Student: The target is the head-tail adaptor protein from Deinococcus.
Target sequence: MTSVATVIDLVPGAVGVLGEPTAPSWAPREGTLPCASFPISRQGLERAQLLKVTATREVFLNPIPLNPSTTRLNVDGTTYAVKDSREWPQVTVVLAEEVN
Starting antibody, heavy and light variable chains: VH: EVKLHQSGAELVNPGASVKISCKAPGYSDEIYFIEWVKQRPGHGLEWIGEINNQDGETNYNEKFKDKATFTADTSSNTAYMQLSSLTSDDSAVYYCAKDSKKYWGQGTTVTVSS VL: DIELTQSPSSMYASLGERVTITCKASQDVDGFLNWFQQKPGKSPKTLIYHADKLQDGVPSRFSGSGSGQDYSLIISSLEFEDMGIYYCLQSDNDPLTFGGGTKLELK

Modelled complex:
């Protein structure tokens, strides 16, 4: 693994002083994780098609639970949406698309 | 329906090269793989390899790595397969197919003269 | 390489009959299996992708099923236009490999 990733979580908005809801925000976790990032493979593209999502990258991490609806990854300075996360015994495989 | 358009039939001499084109309809910024397939009577269907249209990344069947070379022109949404050092064993119909759904081209017949 | 064994290699069937063609892979292909039809002198036409998904423009009398190593193509009620050769194709593992085909003829 020759790249590093930062996990970015969608954090629910805090309740204001008067009890009103505030907007959620994206917040990076502390620290970095080793990863490997590749252009999407044929199998990765097939899986994206079946899930009806778009993806351009596959990112391999040490096993970690990620929730696509609440998680992004910054890999070597580029932020990606997590479109799918699949856990295997030794690796988590992420289908990712660049967030612009 | 999505249909791929391949270049026309080729009649060529032994030892020559031929370059087959495969144009996918639609938008030029779509990411997909083009699969290349050889069909001959008595040998069934054989996968030659694939190319990713966006980055030009190729993956060859080991059997064909010294025979076929893939390229792509992303701006025209066209993939190419060059077959080199042609012999009679290379006489076949060659197909391209797009995506996991395998939208097929019409085929290109290559005939290597004796 | 993953071998795909189709059964039967050829068959005769009557109009309106239910037809089942099978494809057995030498190892688990995790649903990465396509079915396509080819008529003489014509290009292949994909019927089913990823084991059981119907391709755009394909009649609903075609369906696919299976998982692991064992897959089936089903034509619920055979029509005259369904004559031809049917192939399976696995895309789980390189190299991609094809079944030997099943020739379907009118009885």
Nothing here has been tested in the lab; every structure and every effect on binding is a model's prediction.

Student: Numbering straight along each chain, the first mutant carries heavy p.Glu50Arg, heavy p.Ser100Asn and light p.Asp94Lys. Heavy Glu50 and light Asp94 both form salt bridges with the target's Arg42, while heavy Ser100 packs against the target's Glu46 and hydrogen-bonds to its Gln49. Which describes this mutant better: a stronger predicted binder than the best design so far, or a weaker one?

Tutor: A far weaker one, by prediction, so the starting design stays. The model finds no trustworthy placement for the new side chains. A likely reason is charge: two acids facing Arg42 become bases, which should repel it.

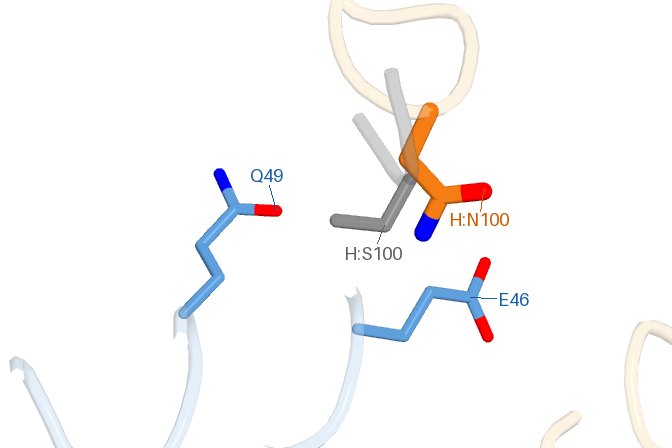
Heavy p.Ser100Asn laid onto the earlier design's pose: old side chain gray, new one orange, the target's Glu46 and Gln49 blue. In every panel, a dashed line is a polar contact in that particular model; the text counts only contacts that most of the models share.

Student: Next come heavy p.Glu50Trp, heavy p.Ser100Tyr and light p.His50Ile. Glu50 and Ser100 have the contacts just described, and light His50 packs against the target's Leu50. Is this mutant predicted to bind the target more tightly than the best design so far?

Tutor: No, far less tightly, and the start is kept. Again the new contacts can't be read with confidence. Tryptophan has no negative charge to pair with Arg42, which may be part of the loss.

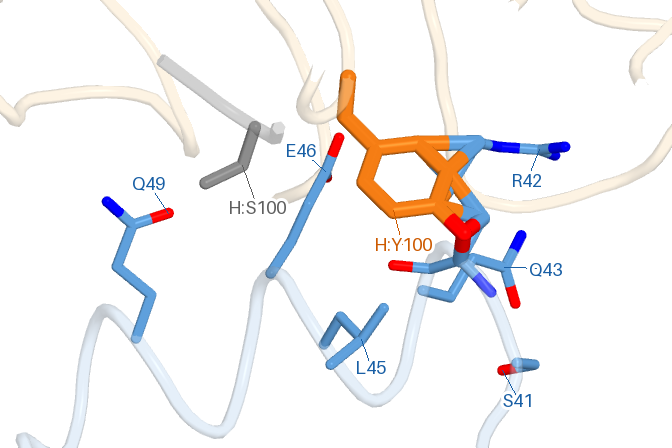
Heavy p.Ser100Tyr near the target's Ser41, Arg42, Gln43, Leu45, Glu46 and Gln49.

Student: Now heavy p.Phe33Leu, heavy p.Asn52Ile, heavy p.Lys101Met and light p.His50Arg. Heavy Phe33 packs against the target's Ser41, Arg42 and Leu45; Asn52 only grazes Ile40, Lys101 only grazes Gln49, and light His50 covers Leu50. Do these replacements give better predicted affinity than the best design so far has?

Tutor: No, much poorer affinity is predicted, and the start remains in place. The modelled interface is too uncertain to describe. Leucine is smaller than phenylalanine and has no ring, so it may fill the space at position 33 less well.

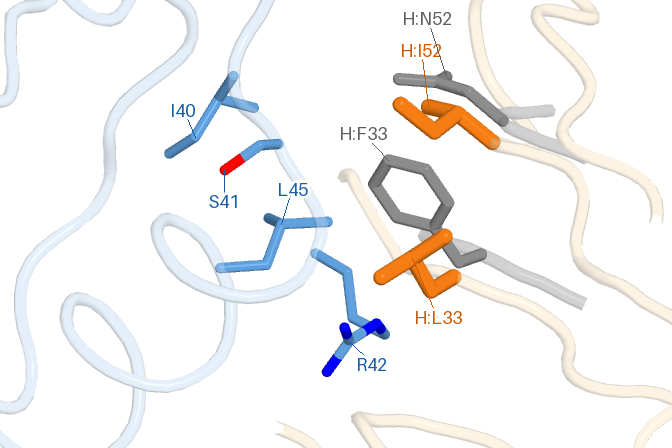
Heavy p.Phe33Leu and p.Asn52Ile near the target's Ile40, Ser41, Arg42 and Leu45.

Student: This mutant has heavy p.Phe33Ile, heavy p.Glu50Gln, light p.Ser91Asp and light p.Leu96Ile. Phe33 and Glu50 act as before. Light Ser91 hydrogen-bonds to the target's Arg42 through its backbone and also to Glu46, and light Leu96 packs against Arg42. Is it modelled as a stronger binder than the best design so far, or a weaker one?

Tutor: A far weaker one, as modelled; the start is still the best. No reliable new contacts emerge. Glutamine is close to glutamate in size but neutral, so losing the salt bridge to Arg42 is a plausible contributor.

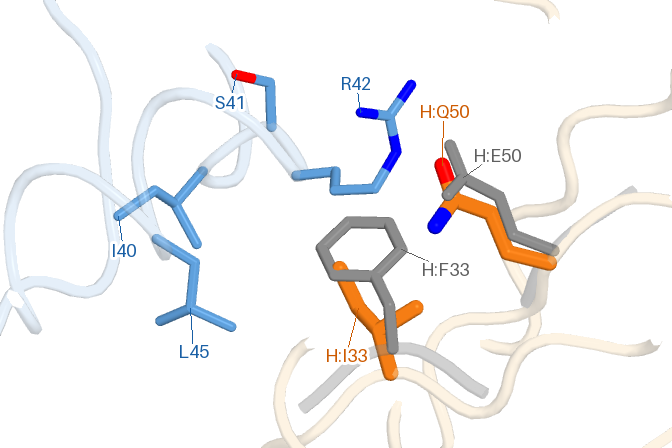
Heavy p.Phe33Ile and p.Glu50Gln laid onto the earlier design's pose, near the target's Ile40, Ser41, Arg42 and Leu45.

Student: Here there are two replacements, heavy p.Glu50Val and heavy p.Asn52Asp. Glu50 holds Arg42, and Asn52 lies lightly against Ile40. Is the mutant expected to bind the target more tightly than the best design so far?

Tutor: No, far less tightly is the expectation, so nothing is carried forward. The model can't place the changed residues dependably. Valine, too, has no charge to offer Arg42, though Asp52 might share the blame.

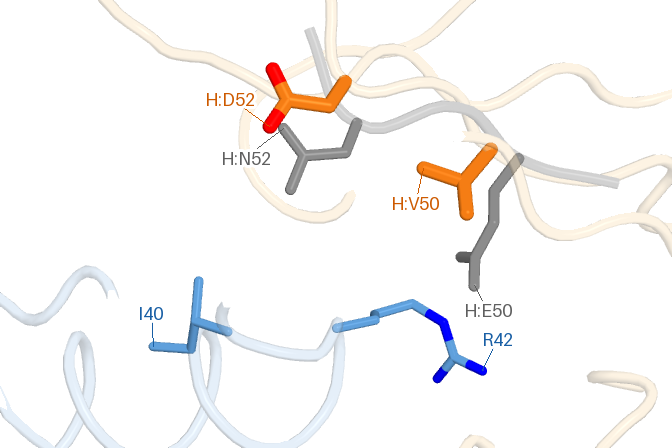
Heavy p.Asn52Asp and p.Glu50Val laid onto the earlier design's pose, near the target's Ile40 and Arg42.

Student: The next mutant combines heavy p.Ser100Phe, heavy p.Lys102Arg, light p.Asp30Leu and light p.Leu96Val. Ser100 touches Glu46 and Gln49, Lys102 forms a salt bridge with Glu46, Leu96 packs against Arg42, and light Asp30 has no steady contact. Do these changes give better predicted affinity than the best design so far has?

Tutor: Yes, better affinity is predicted, and all four replacements are carried forward. Phe100 now packs against the target's Arg42, Leu45, Glu46 and Gln49. Arg102 gives up the salt bridge and merely grazes Gln49; light Leu30 brushes Trp88, and Val96 brushes Arg42. Light Asp94 also gains a hydrogen bond to Gln43. The larger, hydrophobic Phe100 probably helps, but the four changes can't be separated.

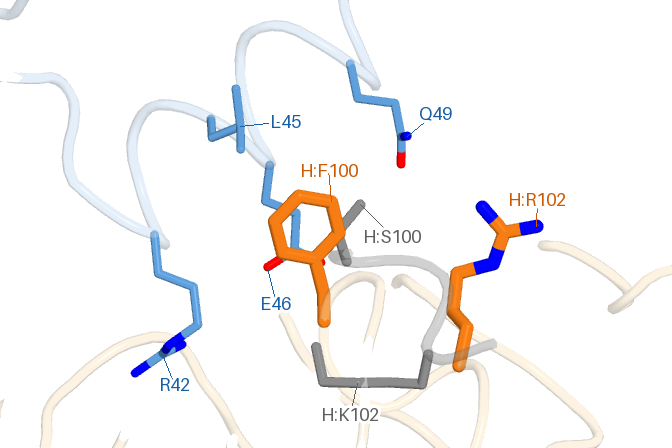
Heavy p.Ser100Phe and p.Lys102Arg near the target's Arg42, Leu45, Glu46 and Gln49.

Student: From there, heavy p.Asn52Met, heavy p.Phe100Tyr, light p.His50Leu and light p.Asp94Glu are made. Asn52 grazes Ile40, Phe100 covers its four target residues, His50 packs against Leu50, and Asp94 holds Arg42 and Gln43. Is this predicted to be a stronger binder than the best design so far, or a weaker one?

Tutor: A far weaker one, by prediction, and the Phe100 design stays. The new arrangement is unclear, so contacts don't explain the drop. Glutamate keeps aspartate's charge but is longer, which may not suit position 94.

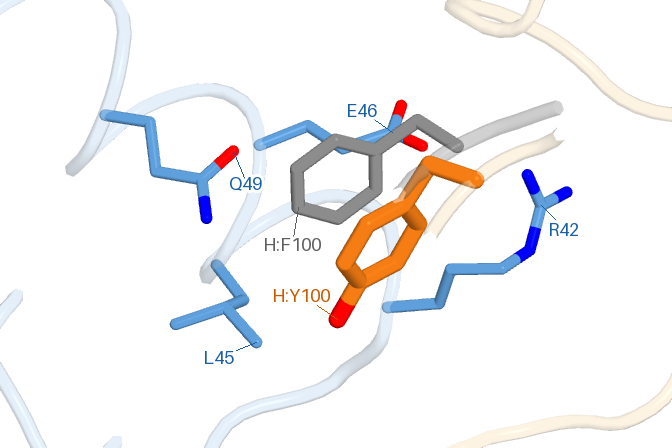
Heavy p.Phe100Tyr near the target's Arg42, Leu45, Glu46 and Gln49.

Student: Consider heavy p.Lys101Leu with light p.Gly31Lys. Lys101 sits close to the target's Arg42, both positively charged, and light Gly31 makes no steady contact. Is the mutant predicted to bind the target more tightly than the best design so far?

Tutor: Yes, more tightly, so both replacements are kept. Neither new residue touches the target steadily, and heavy Glu35 loses some packing on Arg42 while keeping its salt bridge. Removing a like charge near Arg42 is the likeliest help, though Lys31 can't be ruled out.

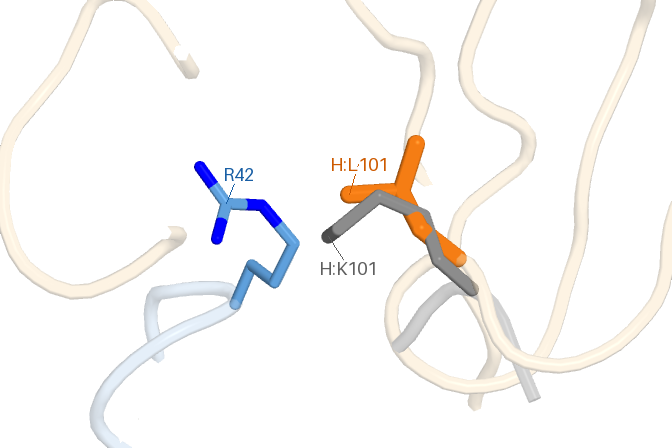
Heavy p.Lys101Leu near the target's Arg42.

Student: Now heavy p.Ile31Ser, heavy p.Phe33Trp, light p.Ser91Tyr and light p.Val96Gln. Ile31 packs against the target's Thr56, Phe33 against Ser41, Arg42 and Leu45; Ser91's backbone hydrogen-bonds to Arg42, which Val96 just brushes. Is better affinity predicted than the best design so far has?

Tutor: No, far poorer affinity is predicted, and the Leu101 design is retained. The model gives no dependable view of the new contacts. Serine is smaller and more polar than isoleucine, so position 31 may lose useful hydrophobic cover.

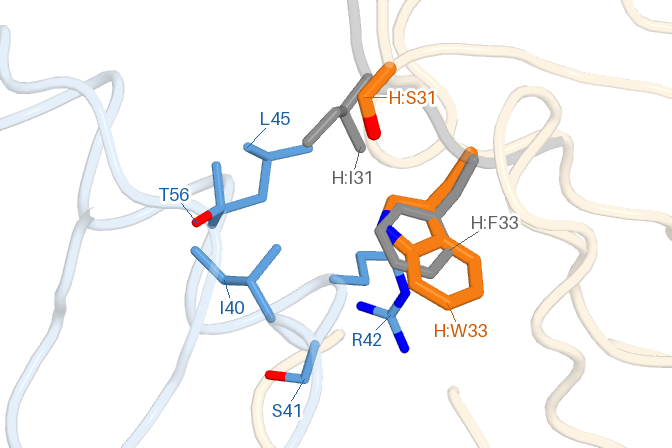
Heavy p.Phe33Trp and p.Ile31Ser laid onto the earlier design's pose, near the target's Ile40, Ser41, Arg42, Leu45 and Thr56.

Student: This one has heavy p.Asp55Asn, light p.Asp92Asn and light p.Asn93Asp. Asp55 skims the target's Pro39, and light Asp92 and Asn93 both skim Gln43. Is it modelled as a stronger binder than the best design so far, or a weaker one?

Tutor: A stronger one, as modelled, and all three replacements join the best design. Light Asn92 now hydrogen-bonds to Gln43 through its backbone, Asp93 has no steady contact, and Asn55 still skims Pro39. The added hydrogen bond may contribute, but the three changes came together.

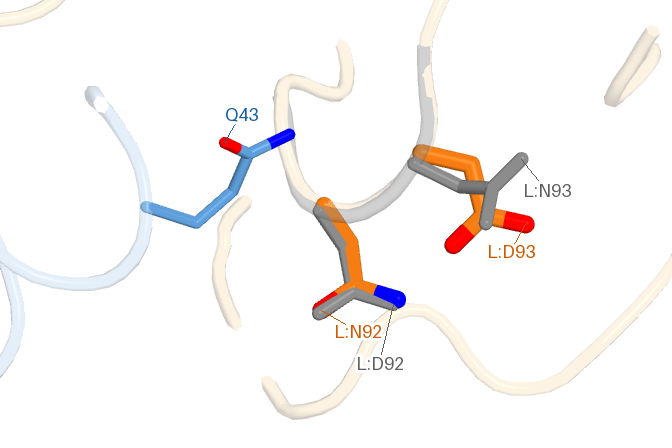
Light p.Asp92Asn and p.Asn93Asp near the target's Gln43.

Student: Next are heavy p.Phe33Arg, heavy p.Phe100Ser, light p.Asp94Leu and light p.Val96Asn. Both phenylalanines pack against Arg42 and Leu45, among others; Asp94 holds Arg42 and Gln43, and Val96 brushes Arg42. Is this mutant expected to bind the target more tightly than the best design so far?

Tutor: No, far less tightly, so the Asn92 design stands. The modelled contacts are too doubtful to list. Arg33 would put a positive charge near Arg42 just as Asp94's negative one disappears, a probable source of repulsion.

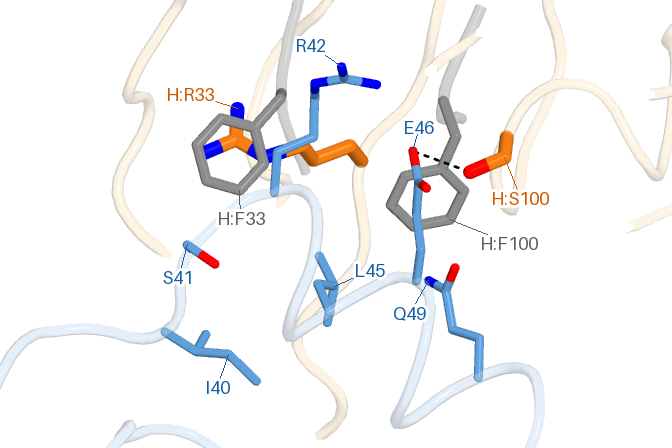
Heavy p.Phe100Ser and p.Phe33Arg near the target's Ile40, Ser41, Arg42, Leu45, Glu46 and Gln49.

Student: Then heavy p.Phe100Arg, light p.Leu30Gly, light p.Ser91Thr and light p.Asn92Gly. Phe100 covers Arg42, Leu45, Glu46 and Gln49; Leu30 brushes Trp88; the backbones of Ser91 and Asn92 hydrogen-bond to Arg42 and Gln43 respectively. Does this give better predicted affinity than the best design so far has?

Tutor: No, much poorer affinity is predicted, and nothing changes in the best design. Where the new side chains go is unresolved. Arg100 replaces a hydrophobic ring with a positive charge near Arg42, which probably hurts.

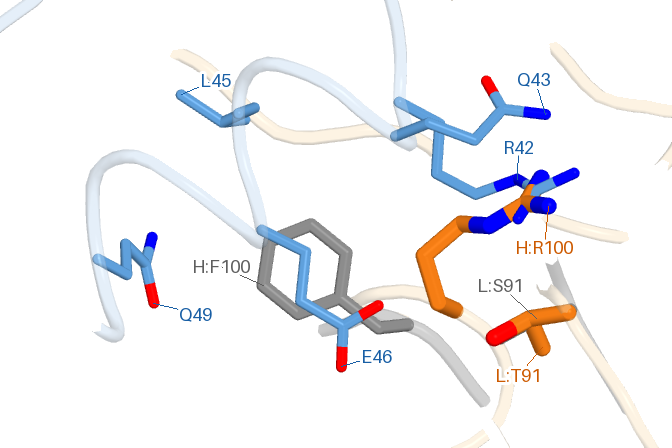
Heavy p.Phe100Arg and light p.Ser91Thr laid onto the earlier design's pose, near the target's Arg42, Gln43, Leu45, Glu46 and Gln49.

Student: Here the replacements are heavy p.Phe33Leu, heavy p.Glu35Gln and light p.Asn92Thr. Phe33 packs as before, Glu35 forms a salt bridge with the target's Arg42, and Asn92 bonds to Gln43. Is this a stronger predicted binder than the best design so far, or a weaker one?

Tutor: A far weaker one, by prediction; the best design is unchanged. The model settles on no clear interface. Neutral Gln35 can't form Glu35's salt bridge, which may explain part of the loss.

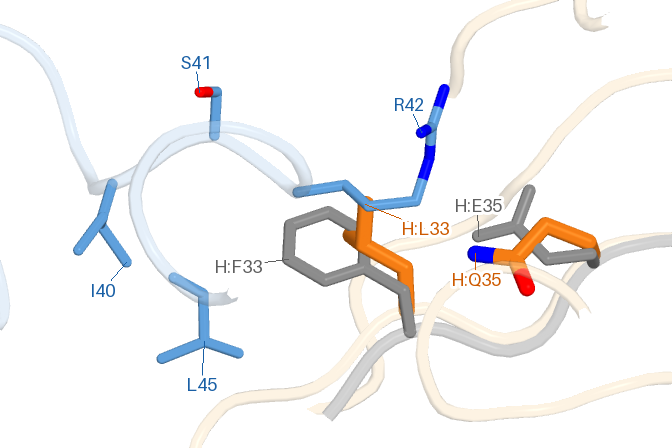
Heavy p.Phe33Leu and p.Glu35Gln laid onto the earlier design's pose, near the target's Ile40, Ser41, Arg42 and Leu45.

Student: Now heavy p.Ile31Val, heavy p.Phe100Tyr and light p.Phe32Ile. Ile31 packs against Ile40 and Thr56, Phe100 against its usual four residues, and light Phe32 against Glu46 and Leu50. Is the mutant predicted to bind the target more tightly than the best design so far?

Tutor: No, far less tightly, and the best design is kept. This time the contacts are readable. Tyr100 packs against the same four residues as Phe100, but Val31 only grazes Leu45 and light Ile32 keeps Glu46 alone. Light Lys53 loses Leu50, while light His50 gains contacts with Glu46 and Gln49. Smaller side chains at 31 and 32 may cover less, yet the contacts don't fully explain so large a drop.

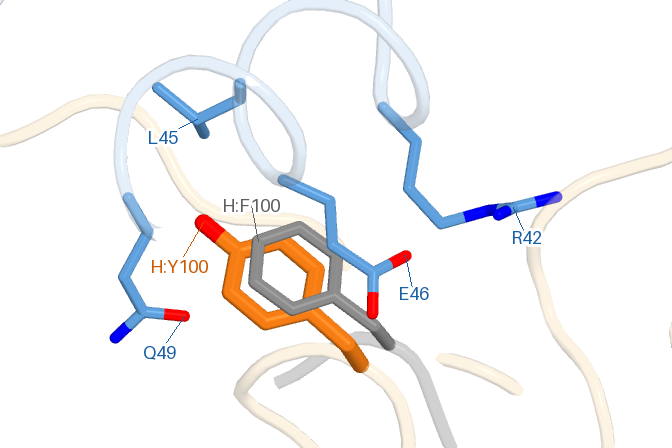
Heavy p.Phe100Tyr near the target's Arg42, Leu45, Glu46 and Gln49.

Student: Next, heavy p.Glu35Asp, heavy p.Glu57Ser and light p.Asn92Arg. Glu35 pairs with Arg42, Glu57 skims Pro39, and Asn92's backbone bonds to Gln43. Is better affinity expected than the best design so far has?

Tutor: No, far poorer affinity is expected, so the best design holds. The new contacts can't be trusted. Aspartate keeps the negative charge but is shorter, and may pair less well with Arg42.

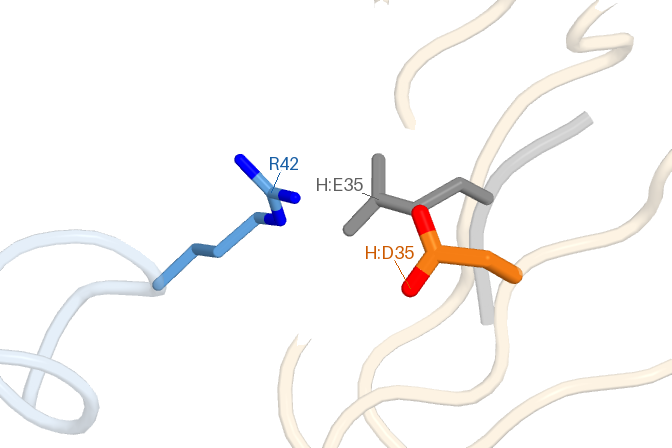
Heavy p.Glu35Asp near the target's Arg42.

Student: Two replacements here: heavy p.Ile31Pro and heavy p.Glu35Arg. Ile31 packs against Ile40 and Thr56, and Glu35 pairs with Arg42. Is this modelled as a stronger binder than the best design so far, or a weaker one?

Tutor: A far weaker one, as modelled, and neither replacement is kept. No firm placement comes out. Arg35 turns an attraction to Arg42 into a likely repulsion, though Pro31 may also matter.

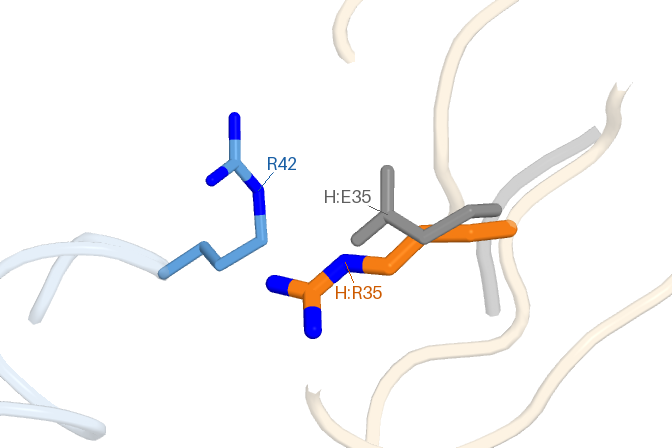
Heavy p.Glu35Arg laid onto the earlier design's pose, near the target's Arg42.

Student: And heavy p.Asn52Gln, heavy p.Phe100Ser, heavy p.Leu101Phe and light p.Phe32Trp? Asn52 grazes Ile40, Phe100 covers its four residues, Leu101 has no steady contact, and light Phe32 packs against Glu46 and Leu50. Is it predicted to bind the target more tightly than the best design so far?

Tutor: No, far less tightly, so it is set aside. Ser100 reaches only Glu46, with packing and a hydrogen bond. Light Trp32 keeps Glu46 but not Leu50, and Gln52 and Phe101 have no steady contact. Heavy Ile31 loses Ile40, and light Asp94 loses its bond to Gln43. Small, polar Ser100 probably can't replace phenylalanine's broad cover.

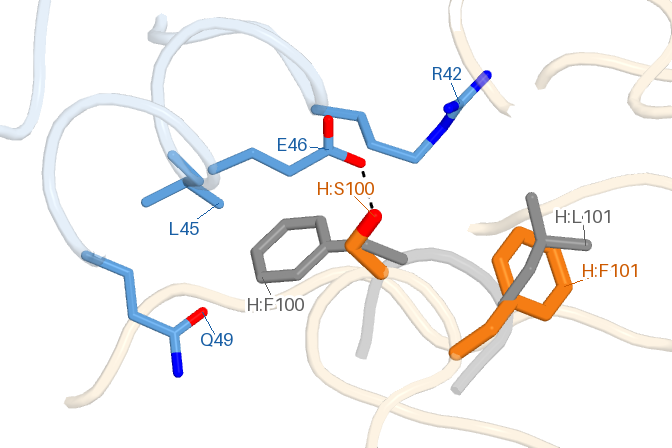
Heavy p.Phe100Ser and p.Leu101Phe near the target's Arg42, Leu45, Glu46 and Gln49.

Student: Which design is the overall best?

Tutor: The one completed by heavy Asn55, light Asn92 and light Asp93, on top of the replacements kept earlier. It is predicted to bind far better than the start, with moderate confidence in its interface.
Final design, heavy and light variable chains: VH: EVKLHQSGAELVNPGASVKISCKAPGYSDEIYFIEWVKQRPGHGLEWIGEINNQNGETNYNEKFKDKATFTADTSSNTAYMQLSSLTSDDSAVYYCAKDFLRYWGQGTTVTVSS VL: DIELTQSPSSMYASLGERVTITCKASQDVLKFLNWFQQKPGKSPKTLIYHADKLQDGVPSRFSGSGSGQDYSLIISSLEFEDMGIYYCLQSNDDPVTFGGGTKLELK

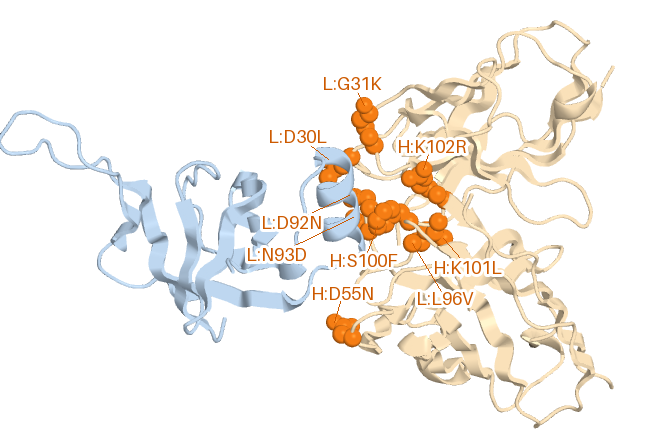
The whole final complex, target pale blue and binder pale orange, with side chains that differ from the start as orange spheres.

Student: So what does this target want from a binder?

Tutor: The predictions favor negative charge around the target's Arg42. Heavy Glu35, heavy Glu50 and light Asp94 all pair with it, and every mutant that changes one of them is predicted to be far weaker, even when Glu35 becomes aspartate or Asp94 becomes glutamate. Length seems to matter as well as charge. Added positive charge nearby is best avoided.

They also favor hydrophobic cover. Heavy Phe100 spans Arg42, Leu45, Glu46 and Gln49; serine, arginine and tyrosine all appear in weaker mutants, although tyrosine can keep the same contacts, so its case is open. Heavy Phe33 and Ile31 and light Phe32 are best left alone, as is light His50 over Leu50. At light 91 and 92, serine and asparagine are favored, with their backbones bonding to Arg42 and Gln43.

Heavy 101 does better with leucine than lysine, probably because it needs no charge there. Since replacements always came in groups, each of these lessons is a lean, not a proof.